# Designing a minibinder for an SHSP domain-containing protein

The target is an SHSP domain-containing protein from the PVC group.

Target sequence: MSEEKFLVPVAVLSEKPDAYELKVELPGIGKDEAELHVEGKTLTLKTHSKYQNPAGFRPVATEFERANYAMSADLPELADLTTLSAKLANGILTVEVKKRPETQAKKIDIQ

Starting binder sequence: QLLPNGKGYTIKEAKKALKKLIKSDDVSEETKKYARKKIKKIDKYAKKYGYDKKSPDYIVKFFPNGPGRFEIMIFERIPQ

A model of the two together, with the target as the first chain:
């Protein structure tokens, strides 16, 4: 039985005035090697890199483990999922989602 | 992007590429500070393990991990 292991990547969620931003560190992962899905408010990331060490060489000093990554995160309730966007550049996946307009309070007259 | 890998760098070539980055007018001071840190790390590994920095039997690859940031891996040729 084969079991593929995944590392949990470093991720930081930040709040902007009109948006949320999630930055995920995926060193060594190209944009065609990551899959990002959302269901409900849950964002799911999984990578499928088939990176191979250089032919005839073995690693002898490394700063990081070359791996695939998986994680799930719940987006904030105010996130408007129709505005989700994602970009993978320089080994960083950046996911941005706009906030929904807050519902304004309405005065209800008592009769 | 900053440090394209190709087939990899010898240890000497990797350090030369990082030193060129440090001298560049087009590179932020933060990136230069990061590059200096990586030179020290390469030197530490080469000294600790006795790597021949000119030998094609040792190669360095860079992996981007943020704007102006990268991680390194050093590889050794498997003996025949």
């Amino acid at each position: 039985m084969s079991e593929e292991k995944f590392l949990v990547p470093v991720a930081v969620l930040s709040e902007k005035p009109d948006a949320y931003e999630l930055k995920v560190e995926l060193p060594g992962i190209g944009k065609d090697e990551a899959e990002l899905h959302v269901e409900g408010k849950t964002l799911t990331l999984k990578t499928h890199s088939k990176y191979q060490n250089p032919a005839g060489f073995r690693p002898v000093a490394t700063e990081f483990e070359r791996a695939n990554y998986a994680m799930s995160a719940d987006l904030p309730e105010l996130a408007d999922l129709t505005t989700l966007s994602a970009k993978l550049a320089n080994g960083i996946l950046t996911v941005e989602v706009k906030k929904r307009p807050e519902t304004q309070a309405k005065k209800i007259d008592i009769q | 992007q900053l440090l394209p890998n190709g087939k990899g760098y010898t240890i000497k070539e990797a350090k030369k590429a990082l030193k060129k980055l440090i001298k560049s007018d087009d590179v932020s001071e933060e990136t230069k500070k990061y590059a200096r840190k990586k030179i020290k790390k390469i030197d530490k590994y080469a000294k600790k393990y006795g790597y021949d920095k000119k030998s094609p039997d040792y190669i360095v690859k860079f992996f981007p991990n943020g704007p102006g940031r990268f991680e390194i891996m050093i590889f050794e040729r498997i003996p025949q």

Every structure and every effect on binding described here comes from computation, with nothing measured in an experiment.

1. Q: What does I72H+M73V, in the binder's second strand, do to the starting design? A: The modelled interaction gets weaker. His72 keeps the backbone pairing with target Glu63 but loses a further hydrogen bond to it. Val73 touches target Pro59 and no longer reaches Arg66, as methionine did. Either edit could be responsible, and the starting design remains the incumbent.

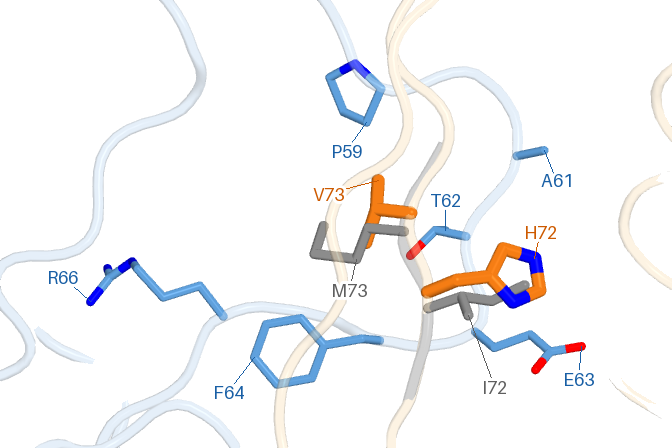
I72H+M73V near target Pro59, Glu63 and Arg66, with old side chains gray, new ones orange and target residues blue. Only one of the repeated predictions is pictured each time, with dashes for its possible hydrogen bonds; the text goes by what most predictions agree on, which may be fewer bonds.

2. Q: How does F63Q+I72L, with an edit in each strand, fare? A: Predicted binding is about the same, so the incumbent stays. Binder Gln63 remains against target Phe64 and trades target Tyr51 for Gly28. Leu72 reproduces isoleucine's contacts with target Glu63, as suits a position that hydrogen-bonds through its backbone.

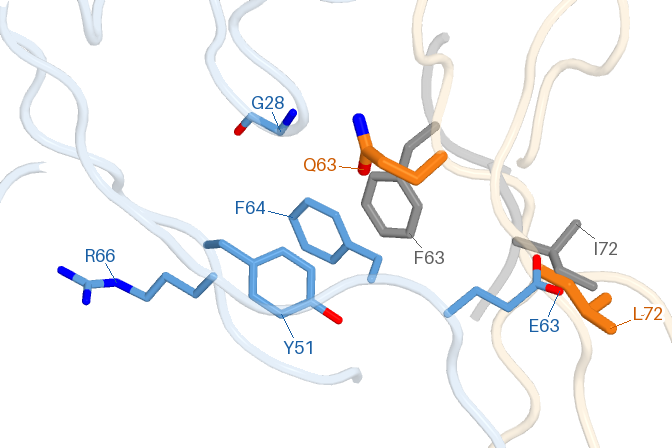
F63Q+I72L with target Gly28, Tyr51, Glu63 and Phe64.

3. Q: What follows from M73I+R77K in the second strand? A: The computed interaction holds level, and neither edit is kept. Ile73 exchanges target Arg66 for Pro59, while Lys77 rests on target Phe57 as arginine did. Valine made the same exchange in trial 1, so that shift alone is unlikely to explain the earlier loss.

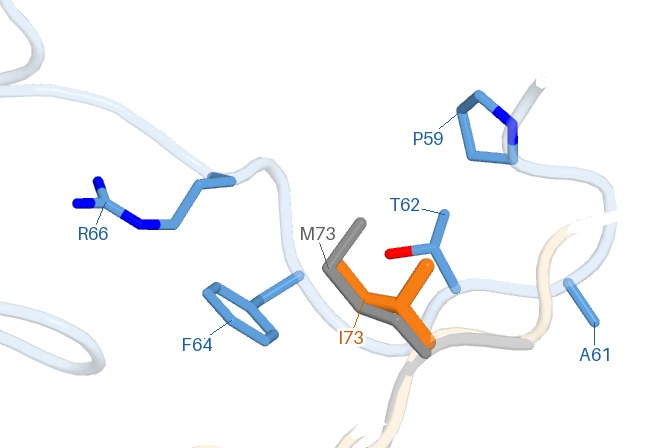
M73I among target Pro59, Thr62, Phe64 and Arg66.

4. Q: What about G50N+K61L, in a loop and the first strand? A: The modelled interaction gets stronger, and this design becomes the incumbent. Leu61 keeps lysine's contact with target Pro54 and adds target Tyr51, rings that plausibly suit a nonpolar neighbor. Binder Phe63 gains target Gly28 and Arg66, and binder Pro64 forms a backbone hydrogen bond with Gly28, though binder Lys38 loses its salt bridge to target Glu63. Position 50 makes no lasting contact, but the edits are not tested separately.

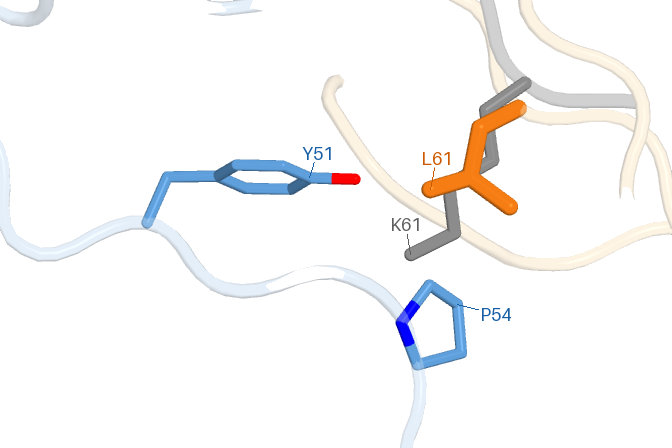
K61L beside target Tyr51 and Pro54.

5. Q: How does G66P in the first strand compare? A: It is computed to be unfavorable and is dropped. Gly66 makes a backbone hydrogen bond with target Asn90. Proline, which has no amide hydrogen and restricts the backbone, loses that bond and lies against target Gly91 and Ile92. The new packing apparently cannot make up for this and for the lost contacts with target Gly28.

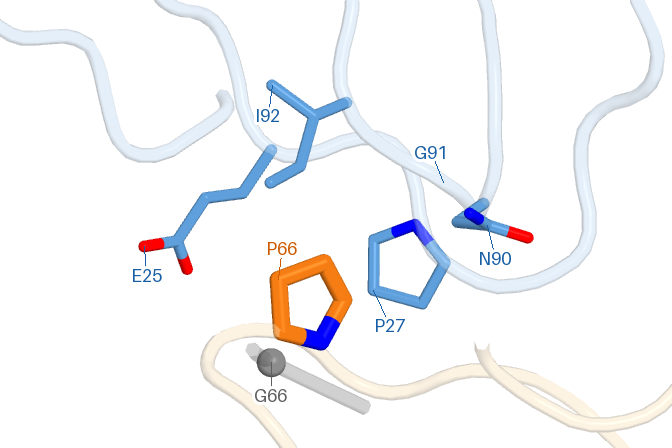
G66P near target Asn90, Gly91 and Ile92, with the old binder overlaid on the new pose.

6. Q: What happens when E71W+E76I replaces the second strand's glutamates? A: Predicted binding hardly moves, and the incumbent stands. Trp71 extends from target Phe64 to Pro27 and Glu63. Ile76 keeps the backbone pairing with target Arg58 but gives up the salt bridge. A gain at one position may offset a loss at the other.

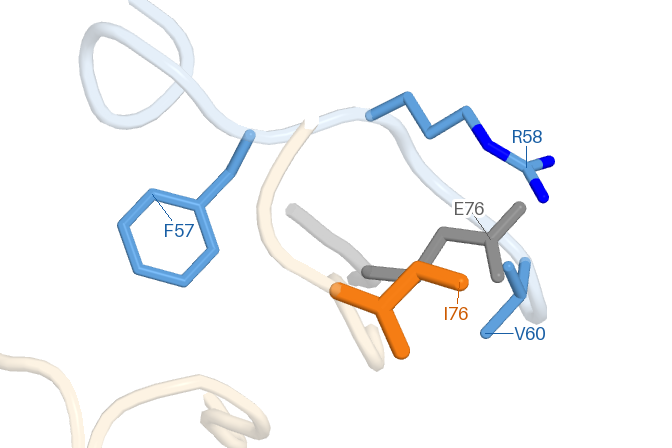
E76I with target Phe57, Arg58 and Val60.

7. Q: What is the effect of F75K in the same strand? A: The modelled interaction gets much weaker, so the edit is discarded. Phe75 nestles among target Asn53, Pro54, Phe57, Arg58 and Pro59. Lysine hydrogen-bonds to target Tyr51 and Asn53, but both it and binder Leu61 lose touch with Pro54. A flexible, charged chain seems a poor substitute for a ring in this pocket.

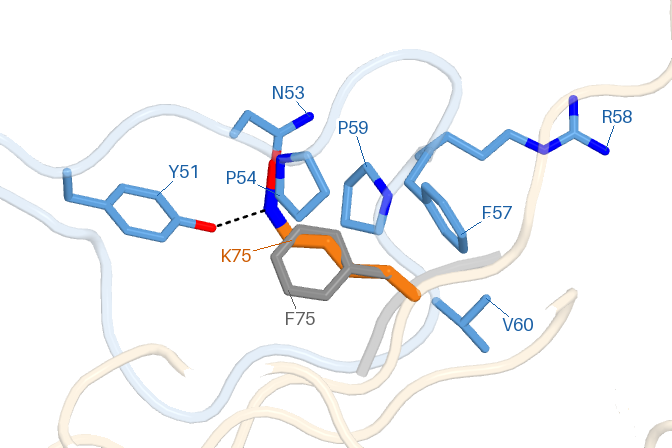
F75K amid target Tyr51, Asn53, Pro54, Phe57 and Pro59.

8. Q: Where does Y45W+Y51S, in the binder's second helix and the following loop, lead? A: The pair is computed to be neutral and is not adopted. Trp45 covers target Ala61 as tyrosine did. Binder Ser51 loses the old tyrosine's contact with target Val60, which suggests that this contact is dispensable.

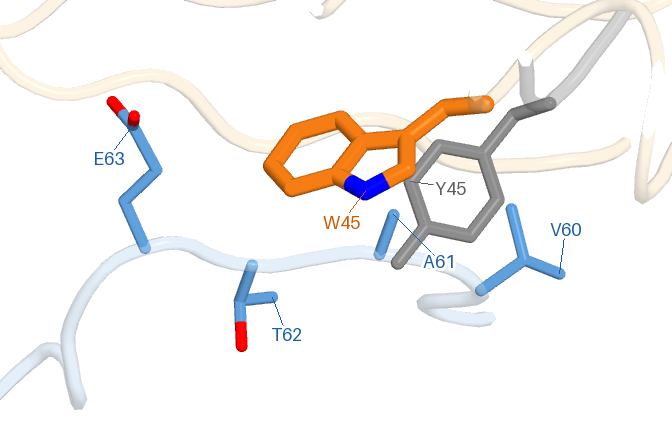
Y45W beside target Val60 and Ala61.

9. Q: What does E71L do on its own in the second strand? A: It is computed to be favorable and joins the incumbent. Glutamate touched only target Phe64, whereas leucine also reaches Pro27 and Glu63. Binder Lys38 regains its salt bridge to Glu63, although some first-strand contacts slip. Leucine probably helps by covering nonpolar surface and removing a negative charge near the target's glutamate, which fits the proposed trade-off in trial 6.

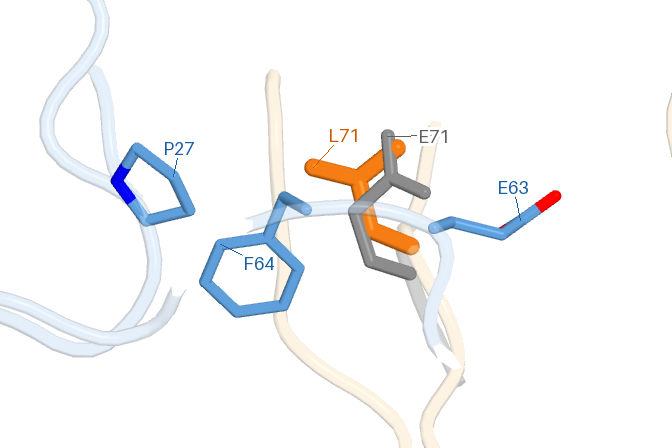
E71L with target Pro27, Glu63 and Phe64.

10. Q: And I72L alone, at the next position? A: The modelled interaction is essentially unchanged, so isoleucine stays. Both residues lie against target Glu63 and hydrogen-bond to it through their backbones. As in trial 2, these similar side chains appear interchangeable.

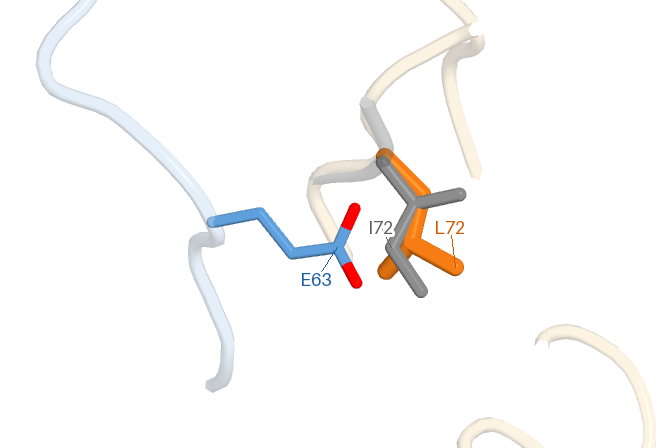
I72L next to target Glu63.

11. Q: What comes of G66S+I78Y, in the first strand and the terminal loop? A: Predicted binding gets far weaker, and both edits are dropped. Ser66 retains the backbone bond to target Asn90 and adds contact with Ile92. Tyr78 preserves isoleucine's contacts with target Gly56, Phe57 and Arg58. The contacts do not explain the loss, and neither edit can be singled out.

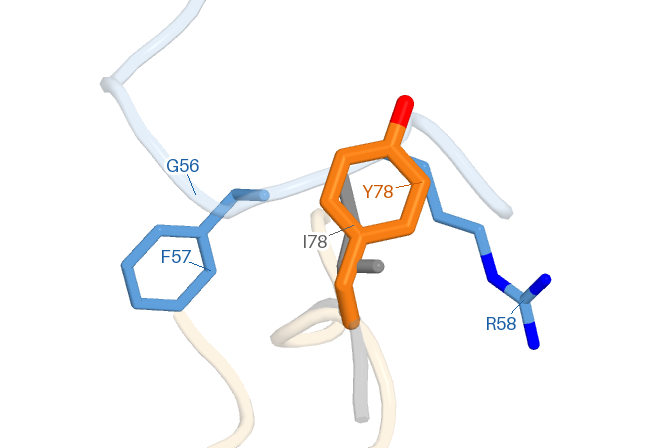
I78Y alongside target Gly56, Phe57 and Arg58.

12. Q: How does the design respond to G8P+K12R, in an early loop and the first helix? A: The modelled interaction gets stronger, and both edits are carried forward. Neither position has lasting contact with the target, before or after. Elsewhere, binder Asn5, Leu61 and Phe63 pick up target Gly28, Tyr51 and Arg66, respectively. An indirect effect, such as a stiffer loop, is possible but unproven.

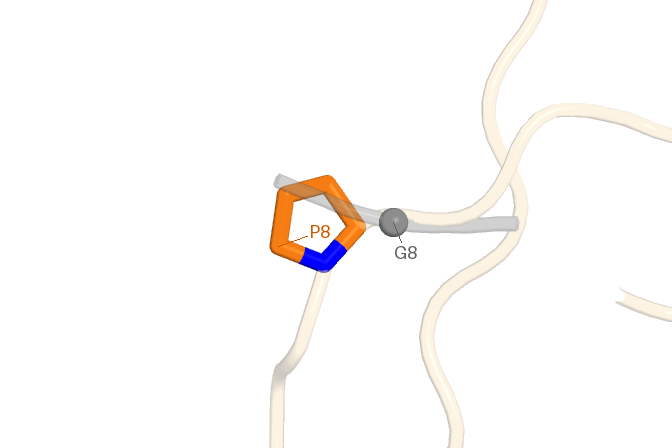
G8P, with no target residue close enough to show.

13. Q: What does Y45V+M73D, in the second helix and second strand, bring? A: The combination is computed to be unfavorable, leaving the incumbent in place. Val45 only grazes target Ala61, where tyrosine rested. Asp73 gains a salt bridge to target Arg66 and a hydrogen bond to the Glu63 backbone, but loses methionine's contact with Phe64. Lost packing at either position may outweigh these polar gains.

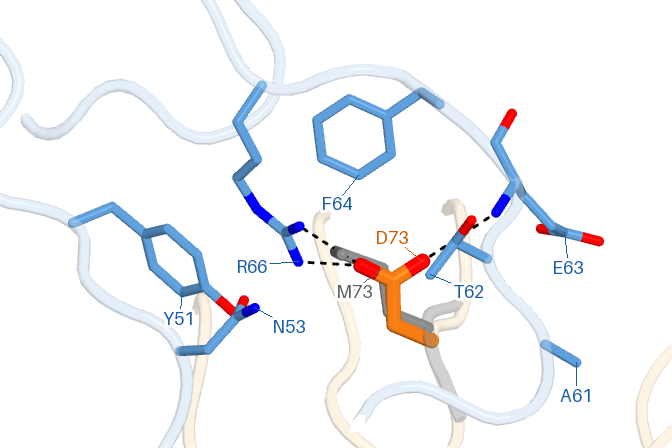
M73D among target Thr62, Glu63, Phe64 and Arg66.

14. Q: How does Y45L+E76F, in the same helix and strand, turn out? A: The modelled interaction weakens, and the pair is set aside. Leu45 still meets target Ala61. Phe76 keeps the backbone bond to target Arg58, but loses glutamate's salt bridge and its packing against Arg58 and Val60. This points toward position 76 without isolating it.

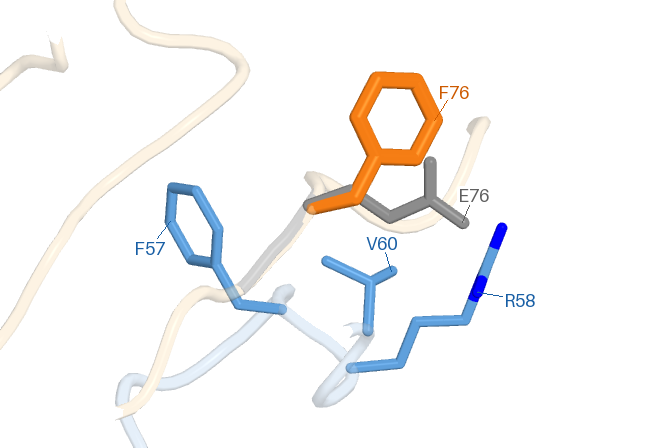
E76F near target Phe57, Arg58 and Val60.

15. Q: What is the result of F75L in the second strand? A: Binding is predicted to be weaker, so phenylalanine stays. Leucine retains most of the ring's neighbors, but target Pro54 loses contact with both position 75 and binder Leu61, just as with lysine. Nonpolar character alone seems insufficient here, and the ring's size and shape probably matter.

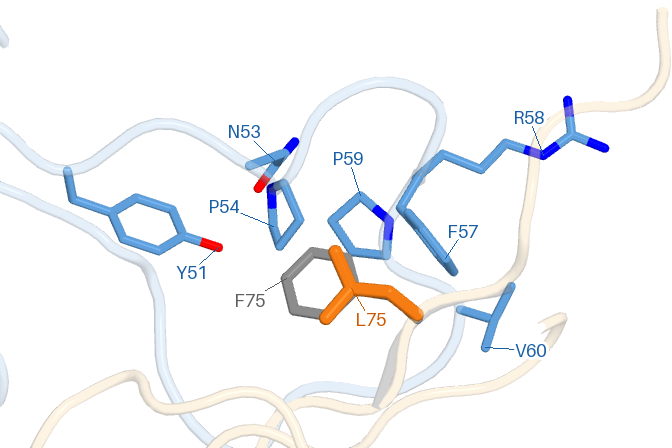
F75L amid target Asn53, Pro54, Phe57 and Pro59.

16. Q: What happens with Y58G+E76L, in the first and second strands? A: It is computed to be unfavorable and is not kept. Binder Tyr58 only brushed target Phe57, and glycine makes no steady contact. Leu76 keeps the backbone bond to target Arg58 and still touches Val60, but loses the salt bridge and packing with Arg58. That loss, or a strand loosened by glycine, could account for the result.

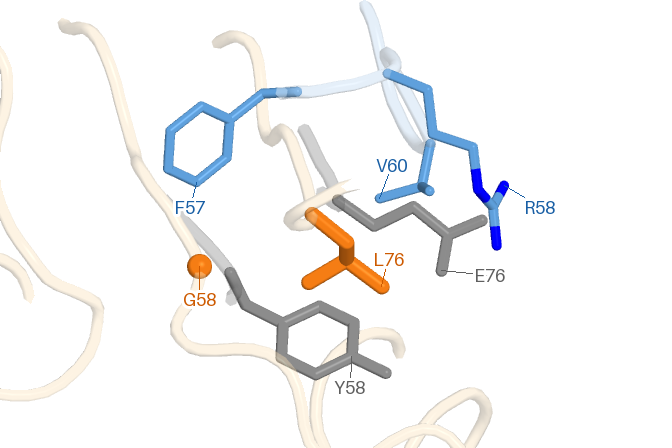
Y58G+E76L with target Phe57, Arg58 and Val60.

The best design is the incumbent from trial 12, carrying G8P+K12R+G50N+K61L+E71L. Its modelled interaction is much stronger than the starting design's, and its interface is predicted with confidence.

Final binder sequence: QLLPNGKPYTIREAKKALKKLIKSDDVSEETKKYARKKIKKIDKYAKKYNYDKKSPDYIVLFFPNGPGRFLIMIFERIPQ

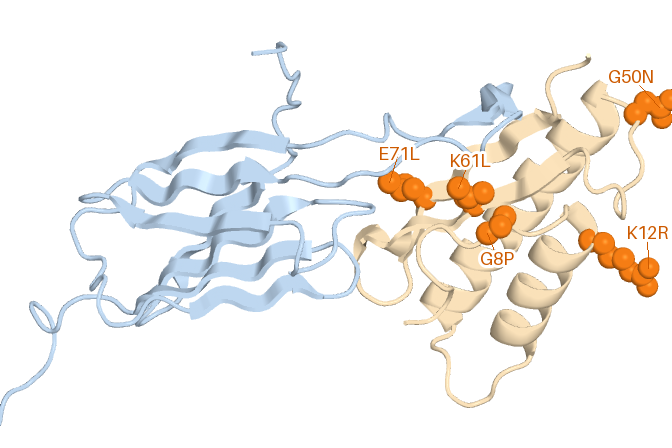
The final complex, with the target pale blue, the binder pale orange and side chains that differ from the start as orange spheres.

The predictions favor a binder whose residues 72, 74, 76 and 78 pair by backbone with the target from Gly56 to Glu63, while binder Asn65 and Gly66 hydrogen-bond to target Asn90. On this frame, they favor phenylalanine at 75 among target Pro54, Phe57 and Pro59, and leucine at 71 against target Pro27 and Phe64. Paired edits give more tentative support to leucine at 61, methionine or isoleucine at 73, an aromatic ring at 45, and glutamate at 76 facing target Arg58. Position 72 accepts isoleucine or leucine, and binder Lys38 and Lys41 complement the charge of target Glu63.

The predictions disfavor lysine or leucine at 75 and proline at 66. Less certainly, they argue against other departures from Gly66, aspartate at 73, and giving up the salt bridge at 76.